# Designing a minibinder for the helical domain of Candida albicans PIK1a

A protein surface that mixes aromatic rings, aliphatic side chains and acidic groups sets a binder a difficult chemical problem. Nonpolar atoms must be covered closely enough to exclude water, while any polar group that loses its water needs a new partner. The site here, on the PIK helical domain of the phosphatidylinositol 4-kinase PIK1a from Candida albicans, is such a surface, built mostly from helices.

Target sequence: MPVAPHELRDTIKSRDLGLFQCIDLLKQHNDNIGVHHQLVQKLYSYSYDELEFFIPQFIQLLVNFETDSMALEDFLLHYCNQFPHFSLIVFWYLQAFLFELRNEPKSYSFQTVRKFINKL

Starting binder, 92 residues: SNLFSREGMDEDFAELLDEVSGISDADEQLRRFAEFFAGYMEERTGRPPDEMVAAMNREQAADFLRGLVGLAFRDNPELRAAANRILEAAGQ

Structure prediction before any mutation:
Amino acid sequence: MPVAPHELRDTIKSRDLGLFQCIDLLKQHNDNIGVHHQLVQKLYSYSYDELEFFIPQFIQLLVNFETDSMALEDFLLHYCNQFPHFSLIVFWYLQAFLFELRNEPKSYSFQTVRKFINKL
Amino acid sequence: SNLFSREGMDEDFAELLDEVSGISDADEQLRRFAEFFAGYMEERTGRPPDEMVAAMNREQAADFLRGLVGLAFRDNPELRAAANRILEAAGQ
């Protein structure tokens, strides 16, 4: 459901926006780089336990939603560098995607996973 | 929760690396490590071991351990040294 730009901006700024809804908006607005950056900035406001629980969804966003933005990668690297357990869970899911995509080494998704693993 | 703390993680991996270092076959060393790590991640995430681990070859297991050296063992010189000895023994 499309939302007018100022209404979306108010929603993003709301303290009532939950992490699940934020992730859903990231999927809906992947092609809008300004909205994408605002939503990724919002991710830093959630608790560690919430973020850890949704790591699989962050990896899905990274791998399956093509973008020119580095914002989501930078967000994940930020938490991987600060929290060893976060980095292990991210690494585990990246290896699983690499294995799943092993027969498509030229695909966007495979190359994205390989490049991101090298940045860890 | 001690199981998921940094201290608990370091202790579990130190025990694994000591156990694995006594194995003479380099492929078995890497394989045992990958199996342990899969069990560790199952306890952490509640998800069963991935078919990925069952299908890993020597090079894939070495890449996995090399990744852990740069990630989980970054600030633990003893664990890094132990992991690197395993990689060297495997020609990796």

Every structure and binding effect here is computed, not measured. Each round mutates the running best, initially the starting binder, for which no reliable bound arrangement is predicted. Mutated residues always belong to the binder.

## Round 1: Tyr40→Thr/Phe64→Arg

With Tyr40→Thr/Phe64→Arg, predicted binding stays as poor as before. A ring on helix 2 becomes a small polar side chain, and a ring on helix 4 becomes a positively charged one. Neither design settles convincingly on the target, so there are no contacts to compare. The starting binder remains the running best.

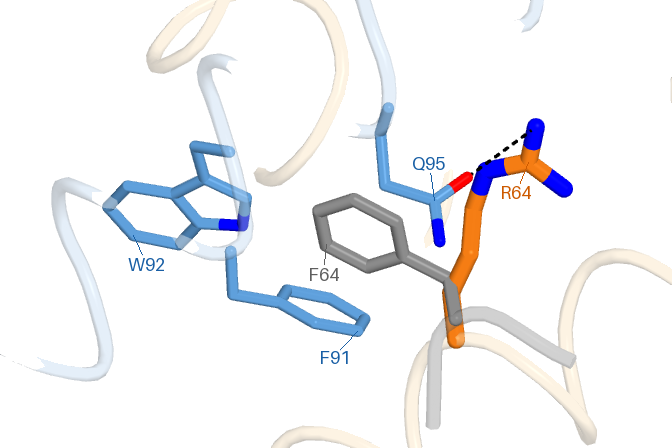
Phe64→Arg, with the old side chain in gray, the new one in orange, and target residues Phe91, Trp92 and Gln95 in blue. The close-ups each come from a single predicted structure, whose polar contacts are dashed; only those that persist from model to model count as bonds in the text.

## Round 2: Arg6→Glu/Asp63→Leu

The Arg6→Glu/Asp63→Leu variant's predicted affinity remains equally poor. Reversing a charge in the N-terminal loop and replacing an acid on helix 4 with a hydrocarbon still leaves the binder's placement uncertain. Neither mutation is kept.

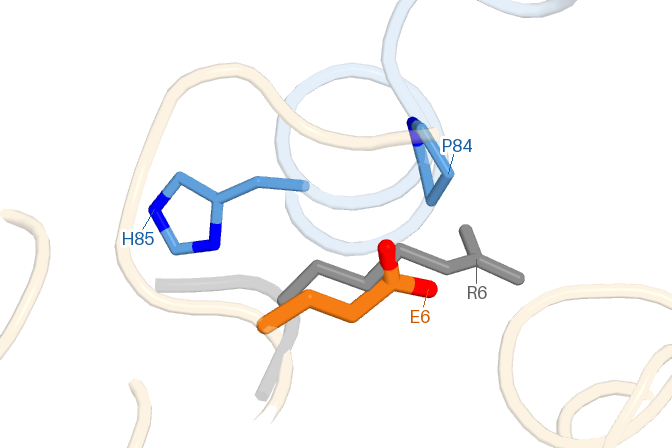
Arg6→Glu, shown with target residues Pro84 and His85.

## Round 3: Asp63→Phe

The Asp63→Phe form is expected to grip the target just as poorly as the running best. Like leucine before it, an aromatic ring at this helix 4 position yields no well-defined complex, which suggests that added hydrophobicity here is not enough. Asp63 stays.

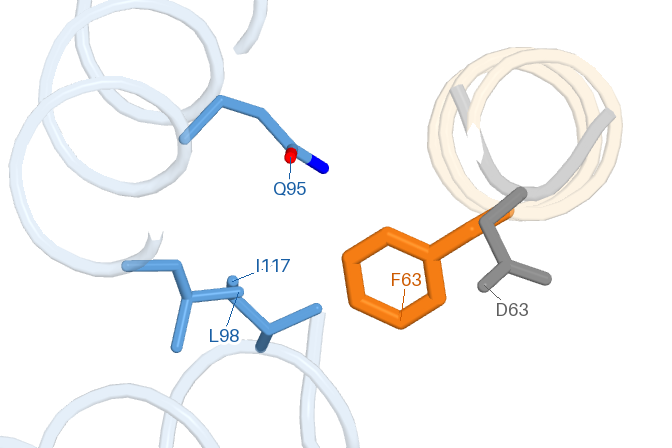
Asp63→Phe, shown with target residues Gln95, Leu98 and Ile117.

## Round 4: Leu68→Ser

What Leu68→Ser produces is far tighter predicted binding. The binder now takes a definite position, with Ser68 on helix 4 hydrogen-bonding to the target's Trp92.

A small hydroxyl can partner a polar group on tryptophan while taking up little room. Whether that bond or some wider adjustment explains the gain is unclear, because the earlier design offers no trustworthy contacts for comparison. This variant becomes the running best.

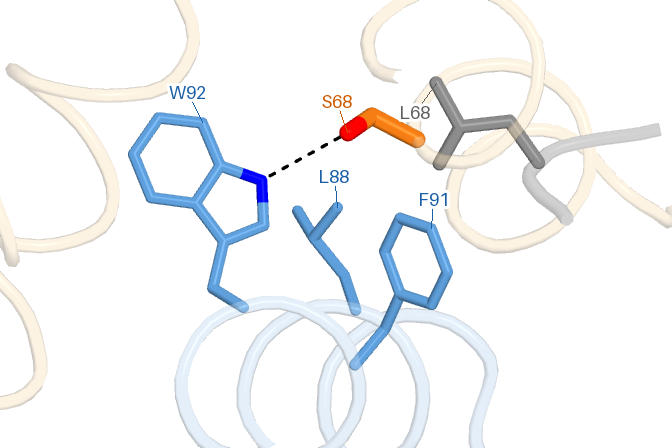
Leu68→Ser, shown with target residues Leu88, Phe91 and Trp92.

## Round 5: Ala38→Arg/Ser68→Leu

With Ala38→Arg/Ser68→Leu, predicted binding goes up slightly. The restored Leu68 trades the hydrogen bond for nonpolar contact with the target's Leu88, Phe91 and Trp92. On helix 2, Arg38 lies against Trp92 as alanine did, though with a longer aliphatic stem to offer. Elsewhere, the backbone of binder Pro49 gains a hydrogen bond to Trp92, while binder Arg6 loses its salt bridges to the target's Asp49 and Glu52.

Both mutations are kept, so the running best now differs from the start only by Arg38. That substitution is therefore enough to give a well-defined predicted complex, and leucine at 68 is evidently no obstacle in itself.

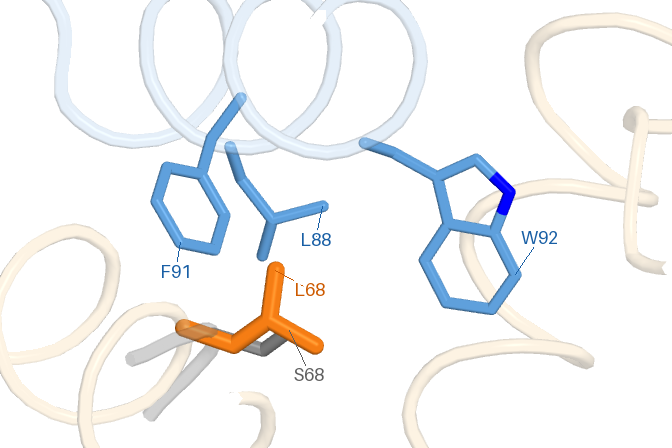
Ser68→Leu, shown with target residues Leu88, Phe91 and Trp92.

## Round 6: Pro49→Ala/Phe64→Leu

The Pro49→Ala/Phe64→Leu variant's computed affinity falls sharply. Pro49, in the loop after helix 2, touches the target's Trp92, Tyr93 and Ala96. Alanine reaches only Trp92, and the backbone hydrogen bond is lost. Leu64 keeps the same partners as phenylalanine, but the whole binder shifts.

Proline's ring restricts the backbone, so it plausibly holds the loop in a bonding shape, although the smaller side chain at 64 may share the blame. Both mutations are discarded.

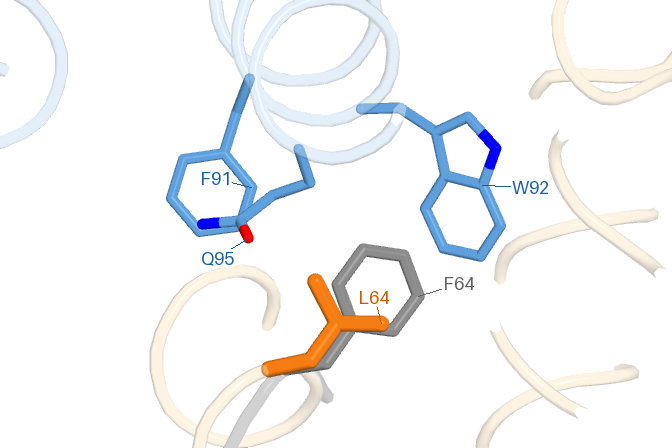
Phe64→Leu, shown with target residues Phe91, Trp92 and Gln95.

## Round 7: Tyr40→His/Arg44→Glu

The Tyr40→His/Arg44→Glu form is predicted to grip far less tightly. On helix 2, Tyr40 hydrogen-bonds to the target's His85 and rests against it and Leu88, whereas the shorter histidine makes no lasting contact. Arg44 forms a salt bridge with target Glu52 and touches Ile89. Glutamate gives up both and bonds to His85 instead.

Placing an acid near an acidic patch is probably costly, but its effect cannot be separated from the loss of tyrosine. The running best is unchanged.

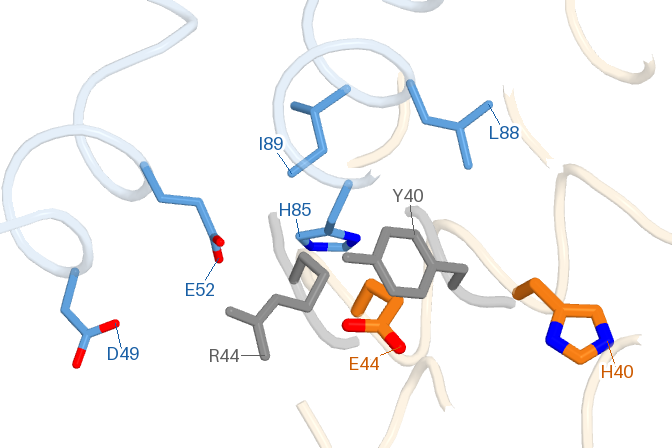
Tyr40→His/Arg44→Glu, shown with target residues Asp49, Glu52, His85, Leu88 and Ile89.

## Round 8: Met9→Phe/Met41→Ile

What Met9→Phe/Met41→Ile produces is tighter modelled binding. On helix 1, Met9 touches only the target's His85, while phenylalanine also reaches Leu88. On helix 2, Ile41 retains methionine's contacts with target Leu88, Ile89 and Trp92 but lets go of Tyr93. Binder Arg6 moves from the target's Pro84 to Tyr48 and regains its salt bridges to Asp49 and Glu52.

Both new side chains are less flexible than methionine, so they may cover this nonpolar patch at a smaller entropic cost. Neither is tested alone, and they enter the running best together.

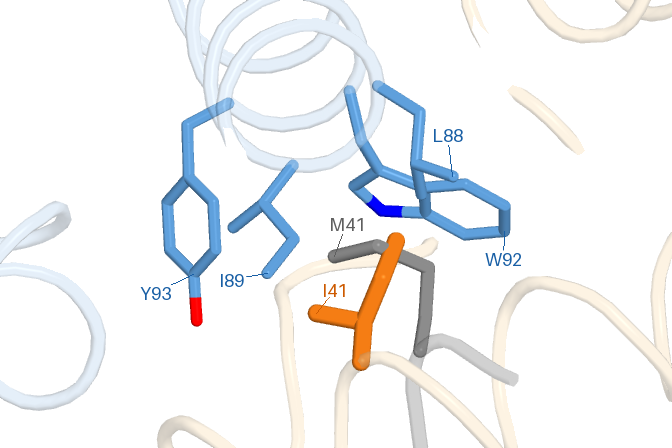
Met41→Ile, shown with target residues Leu88, Ile89, Trp92 and Tyr93.

## Round 9: Phe9→Ile/Met52→Tyr

With Phe9→Ile/Met52→Tyr, predicted binding goes down steeply, and the binder can no longer be placed reliably. In the running best, Met52 on helix 3 lies among the target's Trp92, Gln95, Ala96 and Phe99. A rigid tyrosine may not fit where a flexible chain does, or Ile9 may fail to span target His85 and Leu88. Without dependable new contacts, both ideas are conjecture. Neither mutation is kept.

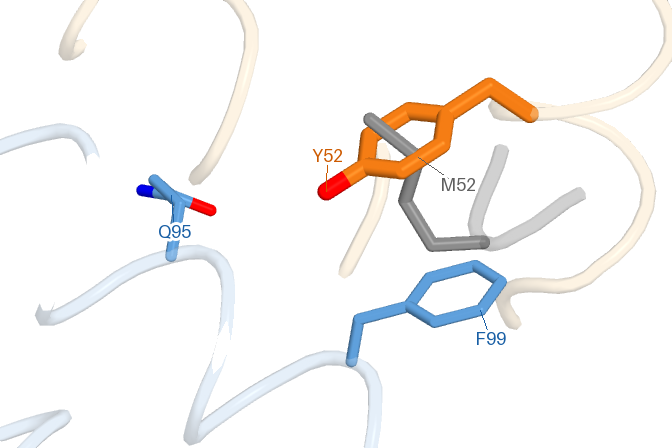
Met52→Tyr, with the old binder laid onto the new pose, shown with target residues Gln95 and Phe99.

## Round 10: Phe37→Trp/Phe64→Met

The Phe37→Trp/Phe64→Met variant's predicted affinity decreases greatly, and again no convincing complex emerges. Phe37 on helix 2 ordinarily meets the target's Leu88 and Trp92, while Phe64 meets its Phe91, Trp92 and Gln95. Both replacements are hydrophobic, so the loss suggests that shape matters around Trp92, at one position or both. The phenylalanines stay.

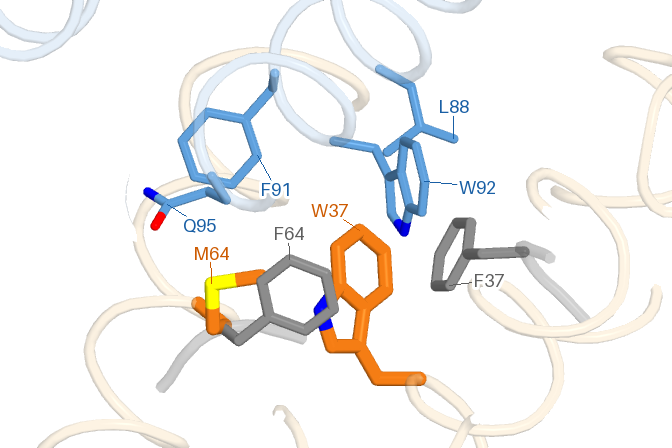
Phe37→Trp/Phe64→Met, shown with target residues Leu88, Phe91, Trp92 and Gln95.

## Round 11: Pro48→Leu/Leu71→Phe

The Pro48→Leu/Leu71→Phe form is expected to hold the target far more loosely. Loop residue Pro48 sits against the target's Trp92 and Tyr93. Leucine keeps Tyr93 but leaves Trp92 for Pro56, Gln60 and Phe97. On helix 4, Phe71 retains target Ser87 and Phe91 but loses Leu120.

The binder also shifts, separating its Phe37 from target Trp92 and its Arg44 from target Ile89. The new contacts apparently cannot repay this disturbance at the centre, and the running best stands.

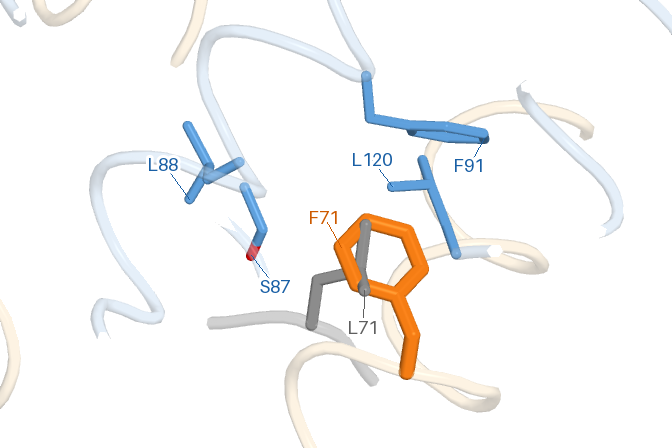
Leu71→Phe, shown with target residues Ser87, Leu88, Phe91 and Leu120.

## Round 12: Tyr40→Gln/Ala72→Met

What Tyr40→Gln/Ala72→Met produces is weaker predicted binding. Gln40 preserves the hydrogen bond to the target's His85, but its side chain rests on Leu88 instead. Met72 on helix 4 adds target Pro84 to alanine's contact with Leu88. Binder Arg6 loses its salt bridges as the binder's Ser1 and Asn2 engage target Asp49.

Tyrosine's ring may contribute more than a hydrogen bond, or methionine may crowd its surroundings. The pair is not carried forward.

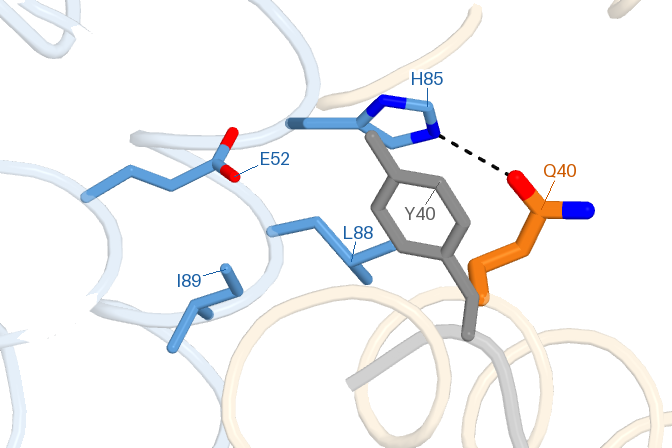
Tyr40→Gln, shown with target residues Glu52, His85, Leu88 and Ile89.

## Round 13: Pro48→Met/Glu51→Val

With Pro48→Met/Glu51→Val, computed binding goes down. Met48 loses the target's Trp92 and only grazes Tyr93. On helix 3, the shorter Val51 loses glutamate's contact with target Phe99. The hydrogen bonds from binder Thr45 to target Tyr93 and from binder Pro49 to target Trp92 also disappear.

As in round 11, removing proline may unsettle the loop, although both rounds include a second mutation. The running best is retained.

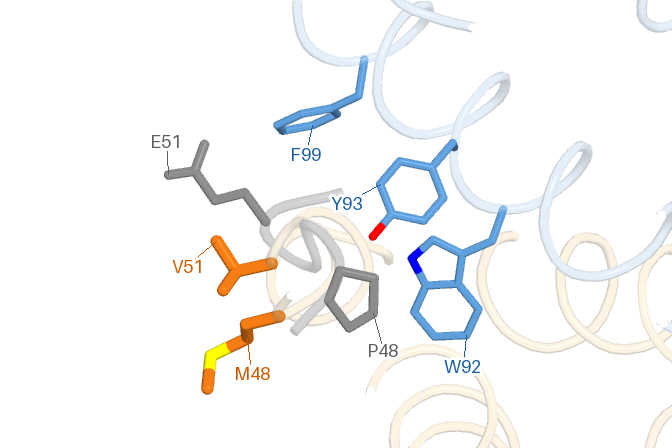
Pro48→Met/Glu51→Val, shown with target residues Trp92, Tyr93 and Phe99.

## Round 14: Arg38→Ser/Arg66→Leu

The Arg38→Ser/Arg66→Leu variant's predicted affinity is roughly maintained. Ser38 still touches the target's Trp92, and position 66 on helix 4 makes no persistent contact with either side chain.

Arginine's length and charge thus seem dispensable at 38 in this background. Since alanine, arginine and serine all touch Trp92, the contacts do not explain the earlier benefit of Arg38. With no clear gain, neither mutation is adopted.

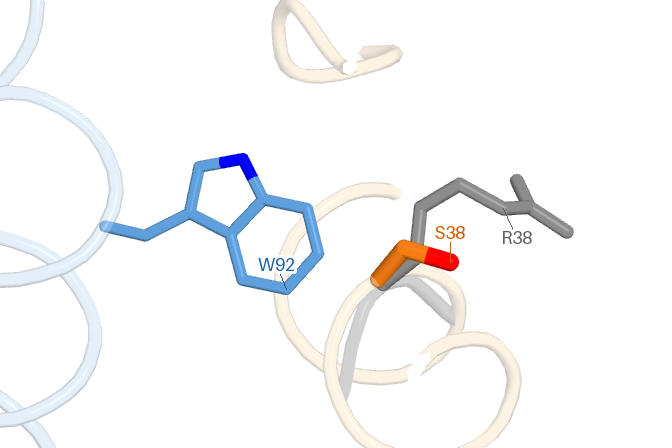
Arg38→Ser, shown with target residue Trp92.

## The final design

The overall best is the round 8 design, which carries Met9→Phe/Ala38→Arg/Met41→Ile relative to the start. It is predicted to bind far better than the starting binder, with a confidently modelled interface.

Final sequence: SNLFSREGFDEDFAELLDEVSGISDADEQLRRFAEFFRGYIEERTGRPPDEMVAAMNREQAADFLRGLVGLAFRDNPELRAAANRILEAAGQ

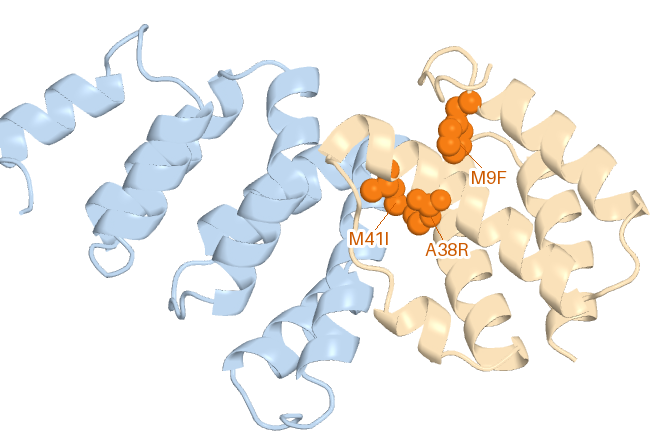
The whole final complex, with the target in pale blue, the binder in pale orange and the side chains that differ from the start as orange spheres.

## What this target wants from a binder

The predictions favor a closely fitted nonpolar surface over the target's Leu88, Ile89, Phe91 and Trp92. The binder supplies it with phenylalanines at 9, 37 and 64 and branched aliphatic side chains at 41, 68 and 71, while a flexible Met52 extends it toward target Phe99. Prolines at binder positions 48 and 49 appear to hold the loop against the target's Trp92 and Tyr93.

Around this core, the favored design pairs its Tyr40 with target His85, its Thr45 with target Tyr93, and its Arg74 with the backbone of target Cys80 and Asn81. Arginines at binder positions 6 and 44 face the acidic patch formed by target Asp49 and Glu52. Binder position 38 accepts arginine or serine, and 66 appears tolerant.

The predictions argue against replacing the loop prolines, placing an acid at 44, shortening Tyr40, removing the rings at 9 or 64, and adding bulk at 37, 52, 71 or 72. Each caution comes from paired mutations, so none is established alone. Together they suggest that this site favors side chains that preserve the fit around its Trp92 over those that merely add hydrophobic surface.